A surface that mixes nonpolar helical side chains, scattered charges and an acidic loop poses a problem for any binder, which must cover the greasy parts without stripping water from polar groups it cannot pair. Here that surface belonged to an ECF-type RNA polymerase sigma factor from Flavobacteriaceae, and the binder was a helical protein of 94 residues. No measurements enter this account; every structure and outcome was computed.

Target sequence: MNQNNSSLSQIIIGCRKQKLGDQEKLYHTYKKDLYNLALKYSRNTEDAEDILHDAFIVIFKTIRKYKETGSFEGWMKRIVIFKAIDRYKLGKSKHQITDQQAQVDEEEFDTGNLFTIDEILQVVQELPDQYRLVFNLYQMDGFSHKEIADSLGITVGTSKSNLSRSKKILSQKLTDLRNNKQY

Starting binder: MKEVVEAALELLRLIRERTKGYPELYRDAEKLIAAAEKLRAKPEGEINPNNLQIIQLLKALFGIIVRAELHEDGEPTEEIDALYERLAKLYREV

A model of the two together, with the target as the first chain:
Amino acid sequence: MNQNNSSLSQIIIGCRKQKLGDQEKLYHTYKKDLYNLALKYSRNTEDAEDILHDAFIVIFKTIRKYKETGSFEGWMKRIVIFKAIDRYKLGKSKHQITDQQAQVDEEEFDTGNLFTIDEILQVVQELPDQYRLVFNLYQMDGFSHKEIADSLGITVGTSKSNLSRSKKILSQKLTDLRNNKQY
Amino acid sequence: MKEVVEAALELLRLIRERTKGYPELYRDAEKLIAAAEKLRAKPEGEINPNNLQIIQLLKALFGIIVRAELHEDGEPTEEIDALYERLAKLYREV
Repeated sequence: MNQNNSSLSQIIIGCRKQKLGDQEKLYHTYKKDLYNLALKYSRNTEDAEDILHDAFIVIFKTIRKYKETGSFEGWMKRIVIFKAIDRYKLGKSKHQITDQQAQVDEEEFDTGNLFTIDEILQVVQELPDQYRLVFNLYQMDGFSHKEIADSLGITVGTSKSNLSRSKKILSQKLTDLRNNKQY
Repeated sequence: MKEVVEAALELLRLIRERTKGYPELYRDAEKLIAAAEKLRAKPEGEINPNNLQIIQLLKALFGIIVRAELHEDGEPTEEIDALYERLAKLYREV
């Protein structure tokens, strides 16, 4: 049995009052979705975990400002996205050499054989940082070039050129993947 | 959430029609349609957030490959772009 809408409303009310029990419920309810969002904006799992951690701190500190004029999920997603932008601007991305690379949870939805979510995520994660941000903001999350320019402190023209270059890189990487697959 | 799935199916059916000359893209569209149809058949409360990965795959497939292939062949993209923009706006609200 899924949680009902009144249960979410009660959780939000409790979070506005900073009740730990309701904060834990909110975290467990949304951590997977918000982590997957953070992951696509990240170079690796460590970046995604940092973004997610920072996002939840902001969510709990600012949940009183959620105006209920849009979806609660959308409001939280925007916080995650803006934490990803903040990390880029502050230069906190680290190049860590580890034995493990970032991986998406592969177990959801089998699309057959040609491109998996993991394959798309991997090529997106291989983009230079600003190209990855612009691609995700515009193509994946529906931001306009003006919104991207304002958020990143770049011009609309730079946003458009970064998108074009990111798509060229991704197209080549995906074409190579498809050509290397065996039947 | 159902509105997003319906918009995705509308876009996917158009992609399938426009990619009949591109066998690999046509097969990709058919697989995504089948997956989206299964998602649409679920009760609203059983659609979990990971099921929206199909929408992410569609947006990537369209944005990176399908539109570029149609453009390279001089095919018009205005109708398919309009459906994509509608999907993107709906998804942003979710």

Each variant was made from the best design so far, called the parent, and compared with it. All replacements were in the binder.

## Positions 31, 59 and 65

Lys31 to Arg in helix 2, with Lys59 to Val and Ile65 to Gln in helix 3, improved predicted binding. Gln65 gave up isoleucine's contact with target Phe115, but stayed against Leu174 and hydrogen-bonded to Arg178. Arg31 lost lysine's bond to target Asn113. Val59 made no lasting contact, and binder Gln56 took over the bond to the target's Met140 backbone. No replacement could be credited alone, and all three entered the new parent.

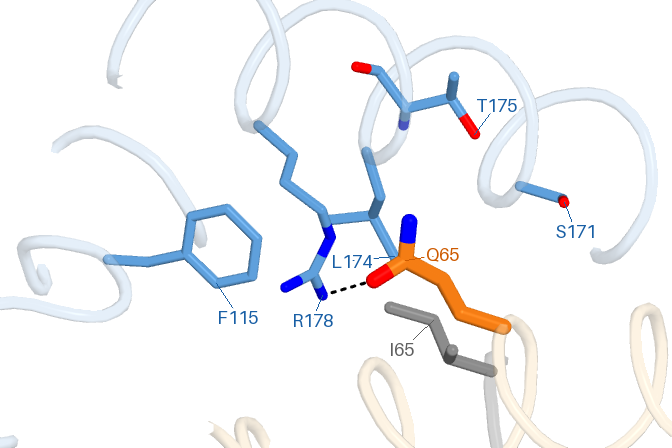
Ile65 to Gln near target Phe115, Leu174 and Arg178, with the old side chain gray, the new one orange and target residues blue. The close-ups each come from a single predicted structure, whose polar contacts are dashed; the description keeps to bonds found in a majority of the models.

## Position 58

With Leu58 to Met in helix 3, predicted binding resembled the parent's. Both side chains lay against target Thr111, Phe115 and Ile120, as suits nonpolar residues of similar size. The parent stayed.

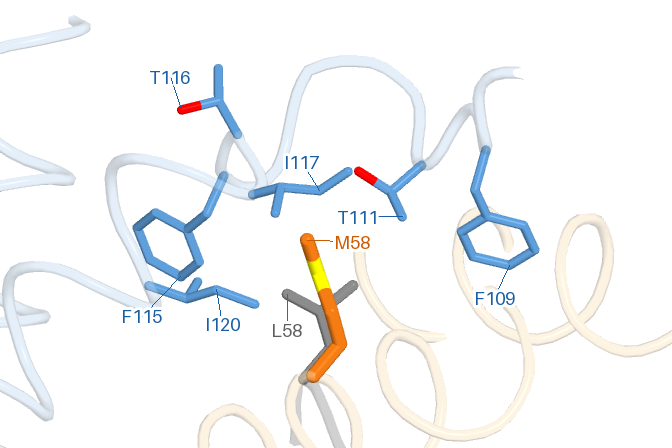
Leu58 to Met beside target Thr111, Phe115 and Ile120.

## Position 64

The Ile64 to Val variant, altered in helix 3, performed better than the parent in the calculations and succeeded it. Valine kept target Phe135, Lys167 and Ser171 as neighbors but lost Leu170. Elsewhere, binder Gln53 gained contact with target Asn36, and binder Lys42 lost a salt bridge to target Glu107. Removing a methylene group may have let the helix seat more comfortably.

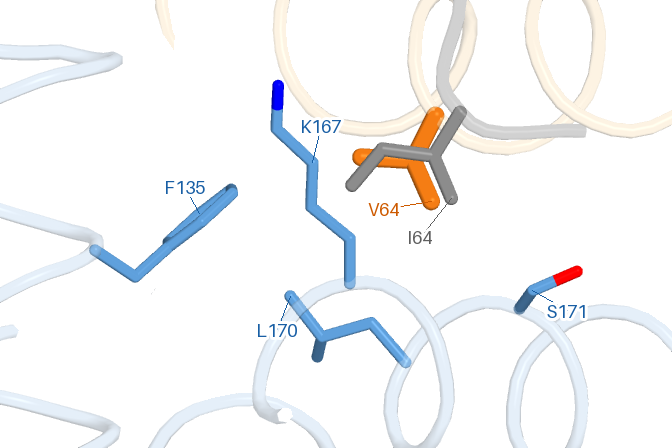
Ile64 to Val among target Phe135, Lys167, Leu170 and Ser171.

## Positions 53 and 88

Gln53 to Phe in helix 3 and Ala88 to Met in helix 4 left the parent with a large predicted advantage, and it was retained. The variant could not be placed reliably on the target. Gln53 had touched target Asn36 and bonded to the Leu37 backbone, which phenylalanine's ring cannot do. Ala88 had grazed target residues 138 to 142, where methionine may have lacked room. Either change could have been responsible.

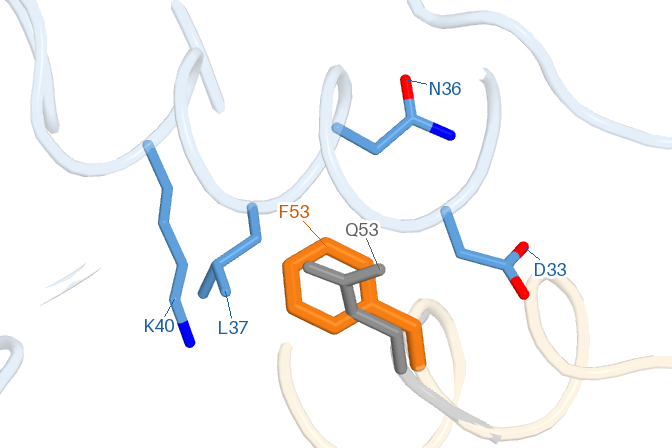
Gln53 to Phe, laid onto the parent's pose, near target Asn36 and Leu37.

## Position 51

For Asn51 to Phe in helix 3, predicted binding held steady. Asparagine had hydrogen-bonded to target Glu108 and touched Phe109; the ring instead rested against Val104, Asp105 and Glu108. New surface contact apparently offset the lost bond, and Asn51 stayed.

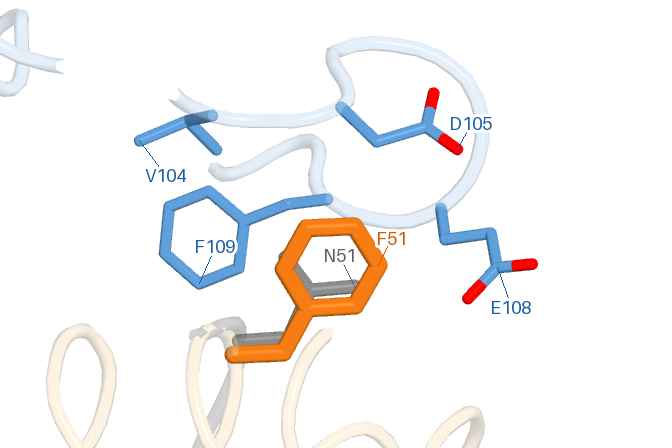
Asn51 to Phe beside target Val104, Asp105, Glu108 and Phe109.

## Positions 53, 56 and 88

The variant combining Gln53 to Phe, Gln56 to Met and Ala88 to Met was expected to lose much of its affinity and was dropped. No dependable complex emerged. It repeated the earlier pair and also removed the helix 3 amide that bonded to the target's Met140 backbone, so the cost of Met56 itself remained unknown.

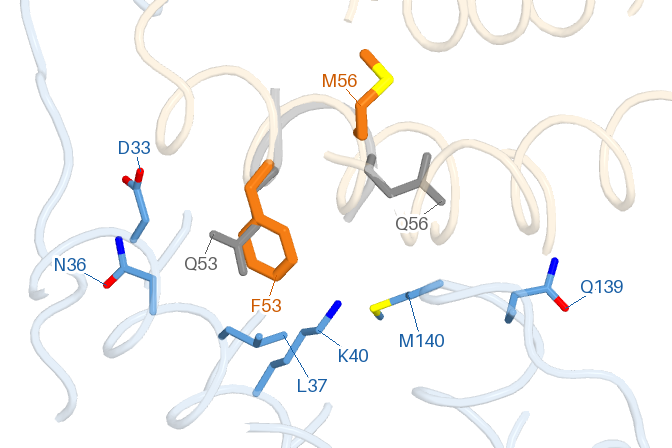
Gln53 to Phe and Gln56 to Met, laid onto the parent's pose, near target Asn36, Leu37 and Met140.

## Position 60

Ala60 to Arg in helix 3 severely impaired predicted binding and was discarded. Alanine had lightly touched target Gln139 and Met140, whereas the variant found no credible binding position. A long, charged side chain probably could not fit where the helix passed so close.

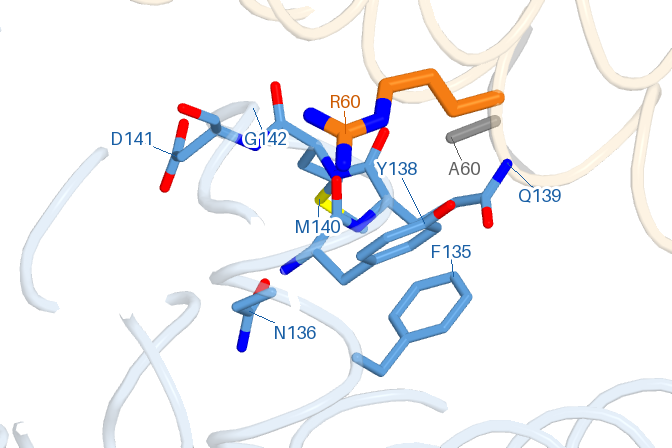
Ala60 to Arg, laid onto the parent's pose, near target Gln139 and Met140.

## Positions 53 and 58

With Gln53 to Phe and Leu58 to Asn, both in helix 3, predicted binding surpassed the parent's, and both were carried forward. Phe53 lost the bond to target Leu37 but spread across Asn36, Lys40 and Ile117. Leu58 had touched target Phe109 and Ile120; Asn58 kept Ile120, met Leu114 and bonded to the Phe115 backbone, pairing an amide with a loop's polar edge. Their separate shares were unknown, but Phe53 was tolerable here, casting suspicion on Met88 in the earlier variants.

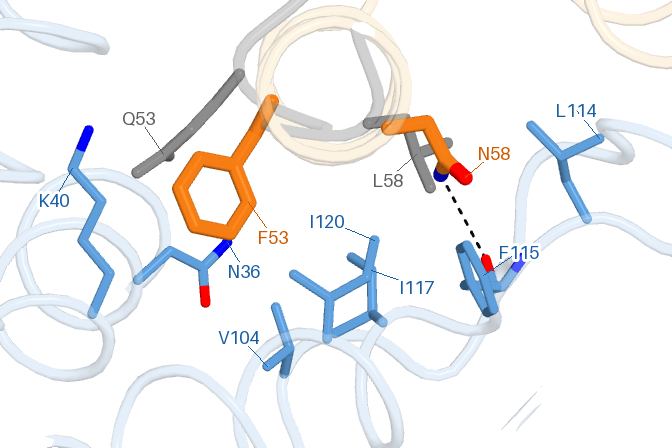
Gln53 to Phe and Leu58 to Asn among target Asn36, Lys40, Leu114, Phe115, Ile117 and Ile120.

## Positions 65 and 92

The variant with Gln65 to Asn in helix 3 and Arg92 to Gln in helix 4 performed far worse in the model and was rejected. The shorter Asn65 no longer reached target Leu174 or bonded to Arg178. Neutral Gln92 touched target Gly142 but lost arginine's contacts with Asp141 and Phe143 and its salt bridge to Glu147. Both losses plausibly mattered.

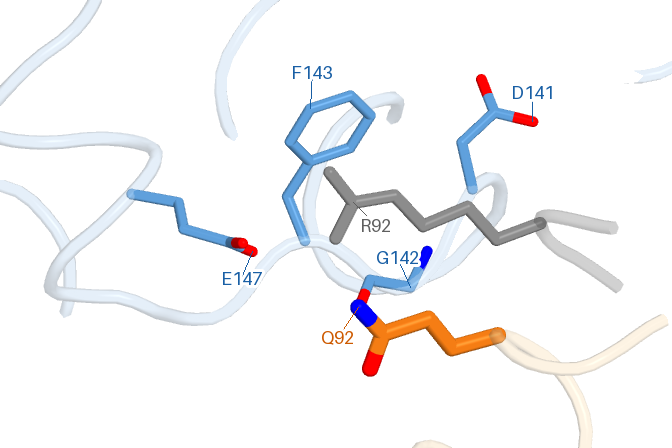
Arg92 to Gln near target Asp141, Gly142, Phe143 and Glu147.

## Position 55

Ile55 to Asn in helix 3 gave the parent a wide predicted advantage, so isoleucine stayed. It had rested against target Phe109, and without it no convincing complex formed. A polar amide was probably a poor cover for that aromatic ring.

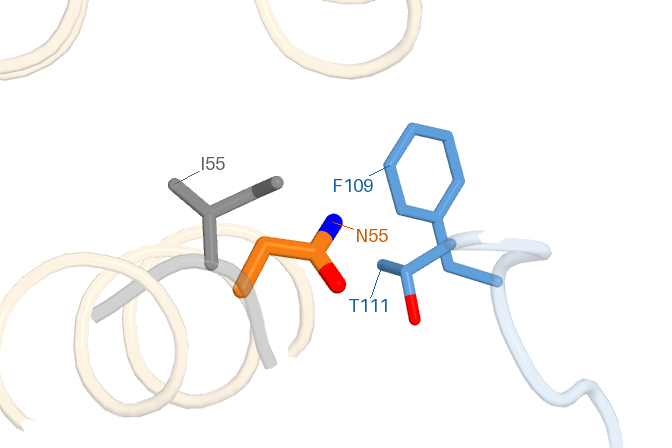
Ile55 to Asn, laid onto the parent's pose, near target Phe109 and Thr111.

## Positions 32, 54 and 64

For Leu32 to Ala in helix 2, with Ile54 to Val and Val64 to Trp in helix 3, predicted binding was far lower, and none was kept. The variant's placement was uncertain. Leu32 had covered target Thr111 and Leu114, and Ile54 target Phe109 and Ile117, so trimming them may have left gaps. Tryptophan may also have crowded the site by target Phe135, Lys167 and Ser171 where valine had fitted.

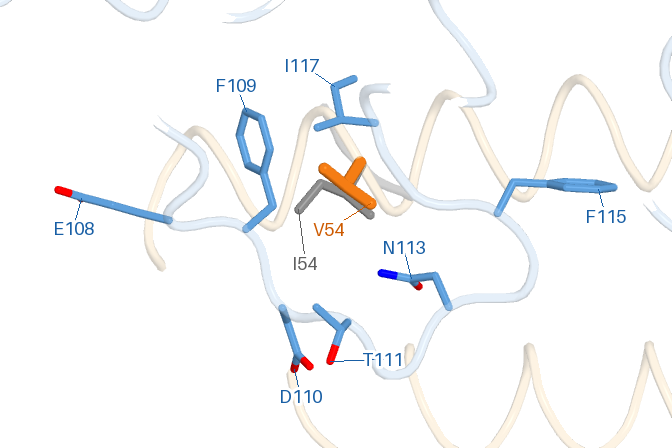
Ile54 to Val near target Phe109 and Ile117.

## Position 50

The Asn50 to Arg variant, altered early in helix 3, was expected to keep the parent's affinity and was not adopted. Hydrogen bonds to target Asn36 and Asp105 gave way to salt bridges with Asp33 and Asp105. The cost of desolvating charges and ordering a flexible side chain may have canceled the attraction.

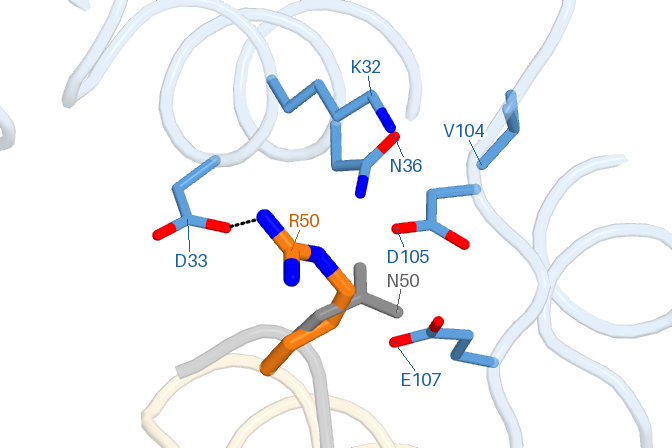
Asn50 to Arg near target Asp33, Asn36 and Asp105.

## Positions 58 and 92

Asn58 to Arg with Arg92 to Val greatly impaired predicted binding, and the parent stood. No reliable complex was obtained. Arg58 brought bulk and charge to the helix 3 position beside target Leu114 and Ile120, while Val92 in helix 4 could not pair with target Glu147. The two effects could not be separated.

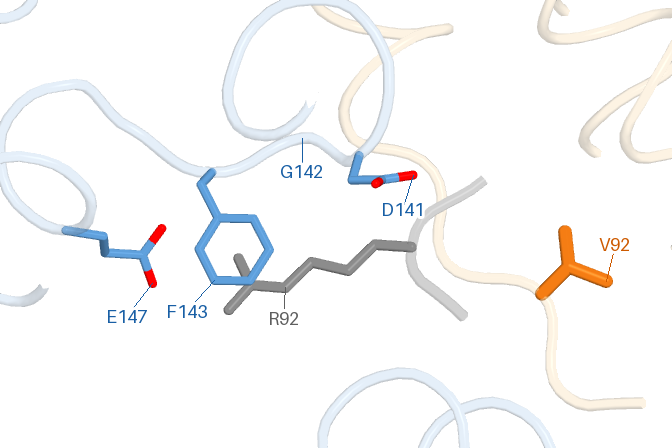
Arg92 to Val, laid onto the parent's pose, near target Asp141, Phe143 and Glu147.

## Positions 56 and 91

With Gln56 to Met in helix 3 and Tyr91 to Phe in helix 4, predicted binding trailed far behind the parent's, and both were dropped. The variant had no well-defined placement. Methionine could not replace glutamine's bond to the target's Met140 backbone, whereas Tyr91 had bonded to target Lys77 through its own backbone, which phenylalanine retains. That pointed toward Met56, without excluding a role for the tyrosine hydroxyl.

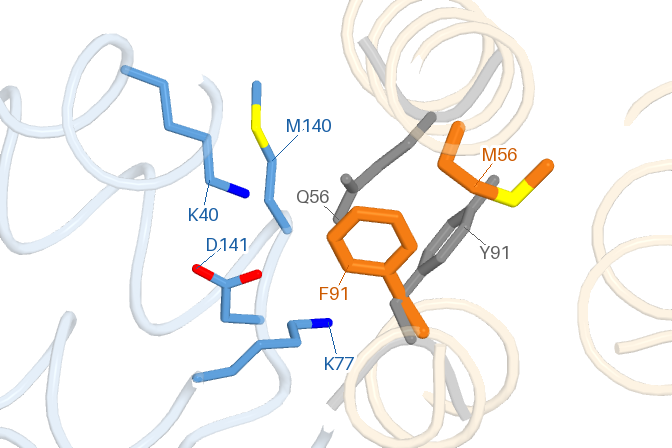
Tyr91 to Phe and Gln56 to Met, laid onto the parent's pose, near target Lys77 and Met140.

## Position 49

The Pro49 to His variant, altered at the start of helix 3, performed better in the calculations and became the parent. Proline had touched target Asp33; histidine also reached Glu73, setting a polar ring between acidic side chains. Binder Asn50 gained bonds to target Asp105 and Glu108, and binder Glu24 a salt bridge to target Arg178, although some contacts with target Leu114 and Phe109 lapsed. The benefit may therefore have been partly indirect.

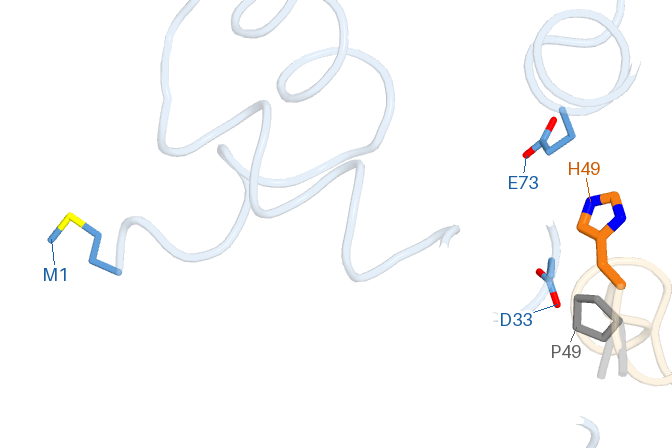
Pro49 to His beside target Asp33 and Glu73.

## Position 91

Tyr91 to Trp in helix 4 left the predicted advantage with the parent, which was kept. The backbone bond to target Lys77 survived, so local contacts did not explain the decline. Farther away, salt bridges from binder Glu24 and Lys42 to target Arg178 and Glu108 disappeared, perhaps because the larger ring nudged the interface.

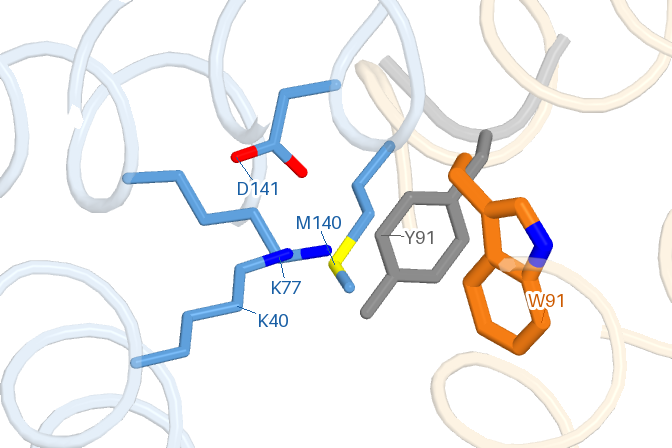
Tyr91 to Trp near target Lys40, Lys77 and Met140.

## Position 88

For Ala88 to Glu in helix 4, predicted binding was much lower, and alanine stayed. It had nestled against target Met140, whereas glutamate only brushed Tyr138 and Gln139. The binder shifted, losing contacts with target Phe109, Thr111 and Arg178. Together with the Met88 variants, this suggested little room for a long side chain, charged or not.

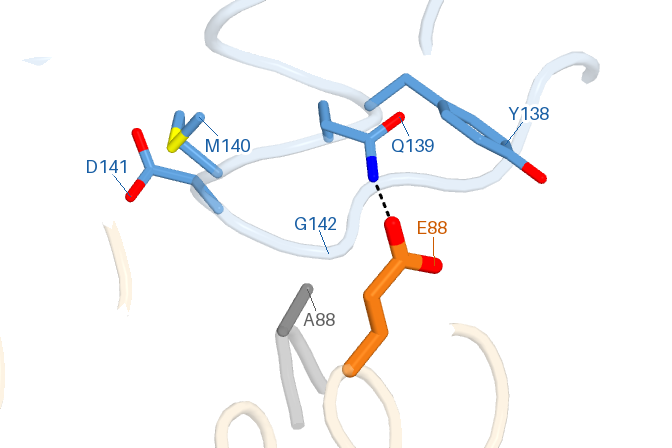
Ala88 to Glu near target Tyr138, Gln139, Met140 and Asp141.

## What the predictions favored

The best design was the His49 variant, which also carried Arg31, Phe53, Asn58, Val59, Val64 and Gln65. It was predicted to bind far better than the starting binder, with a confidently modeled interface.

Final binder: MKEVVEAALELLRLIRERTKGYPELYRDAERLIAAAEKLRAKPEGEINHNNLFIIQLNVALFGVQVRAELHEDGEPTEEIDALYERLAKLYREV

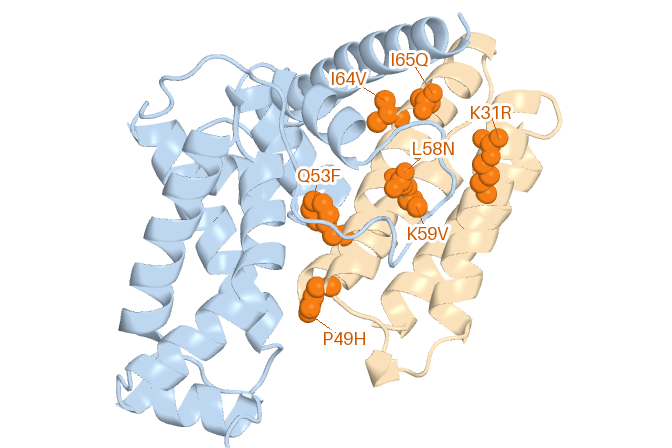
The final complex, with the target pale blue, the binder pale orange and side chains that differ from the start as orange spheres.

The predictions favored a nonpolar face on binder helix 3: Ile54 and Ile55 against target Phe109, with Leu57 and Leu61, which were never varied, against the patch around target Ile120. They favored small side chains at close approaches, with binder Ala60 and Ala88 by target Met140, and Val64 by target Phe135.

Around that core, the preferred designs paired binder Gln56 with the target's Met140 backbone and binder Arg92 with target Glu147, and placed Gln65 by target Leu174. They also combined Phe53 with Asn58, although all these residues were tested only alongside other changes. Binder His49 suited the acidic edge at target Asp33 and Glu73, while extra charge at binder position 50 brought no gain.

The predictions argued against long side chains at binder positions 60 and 88, a polar amide at 55 and tryptophan at 91, and less directly against bulk at 64 or the loss of the polar groups at 56 and 92.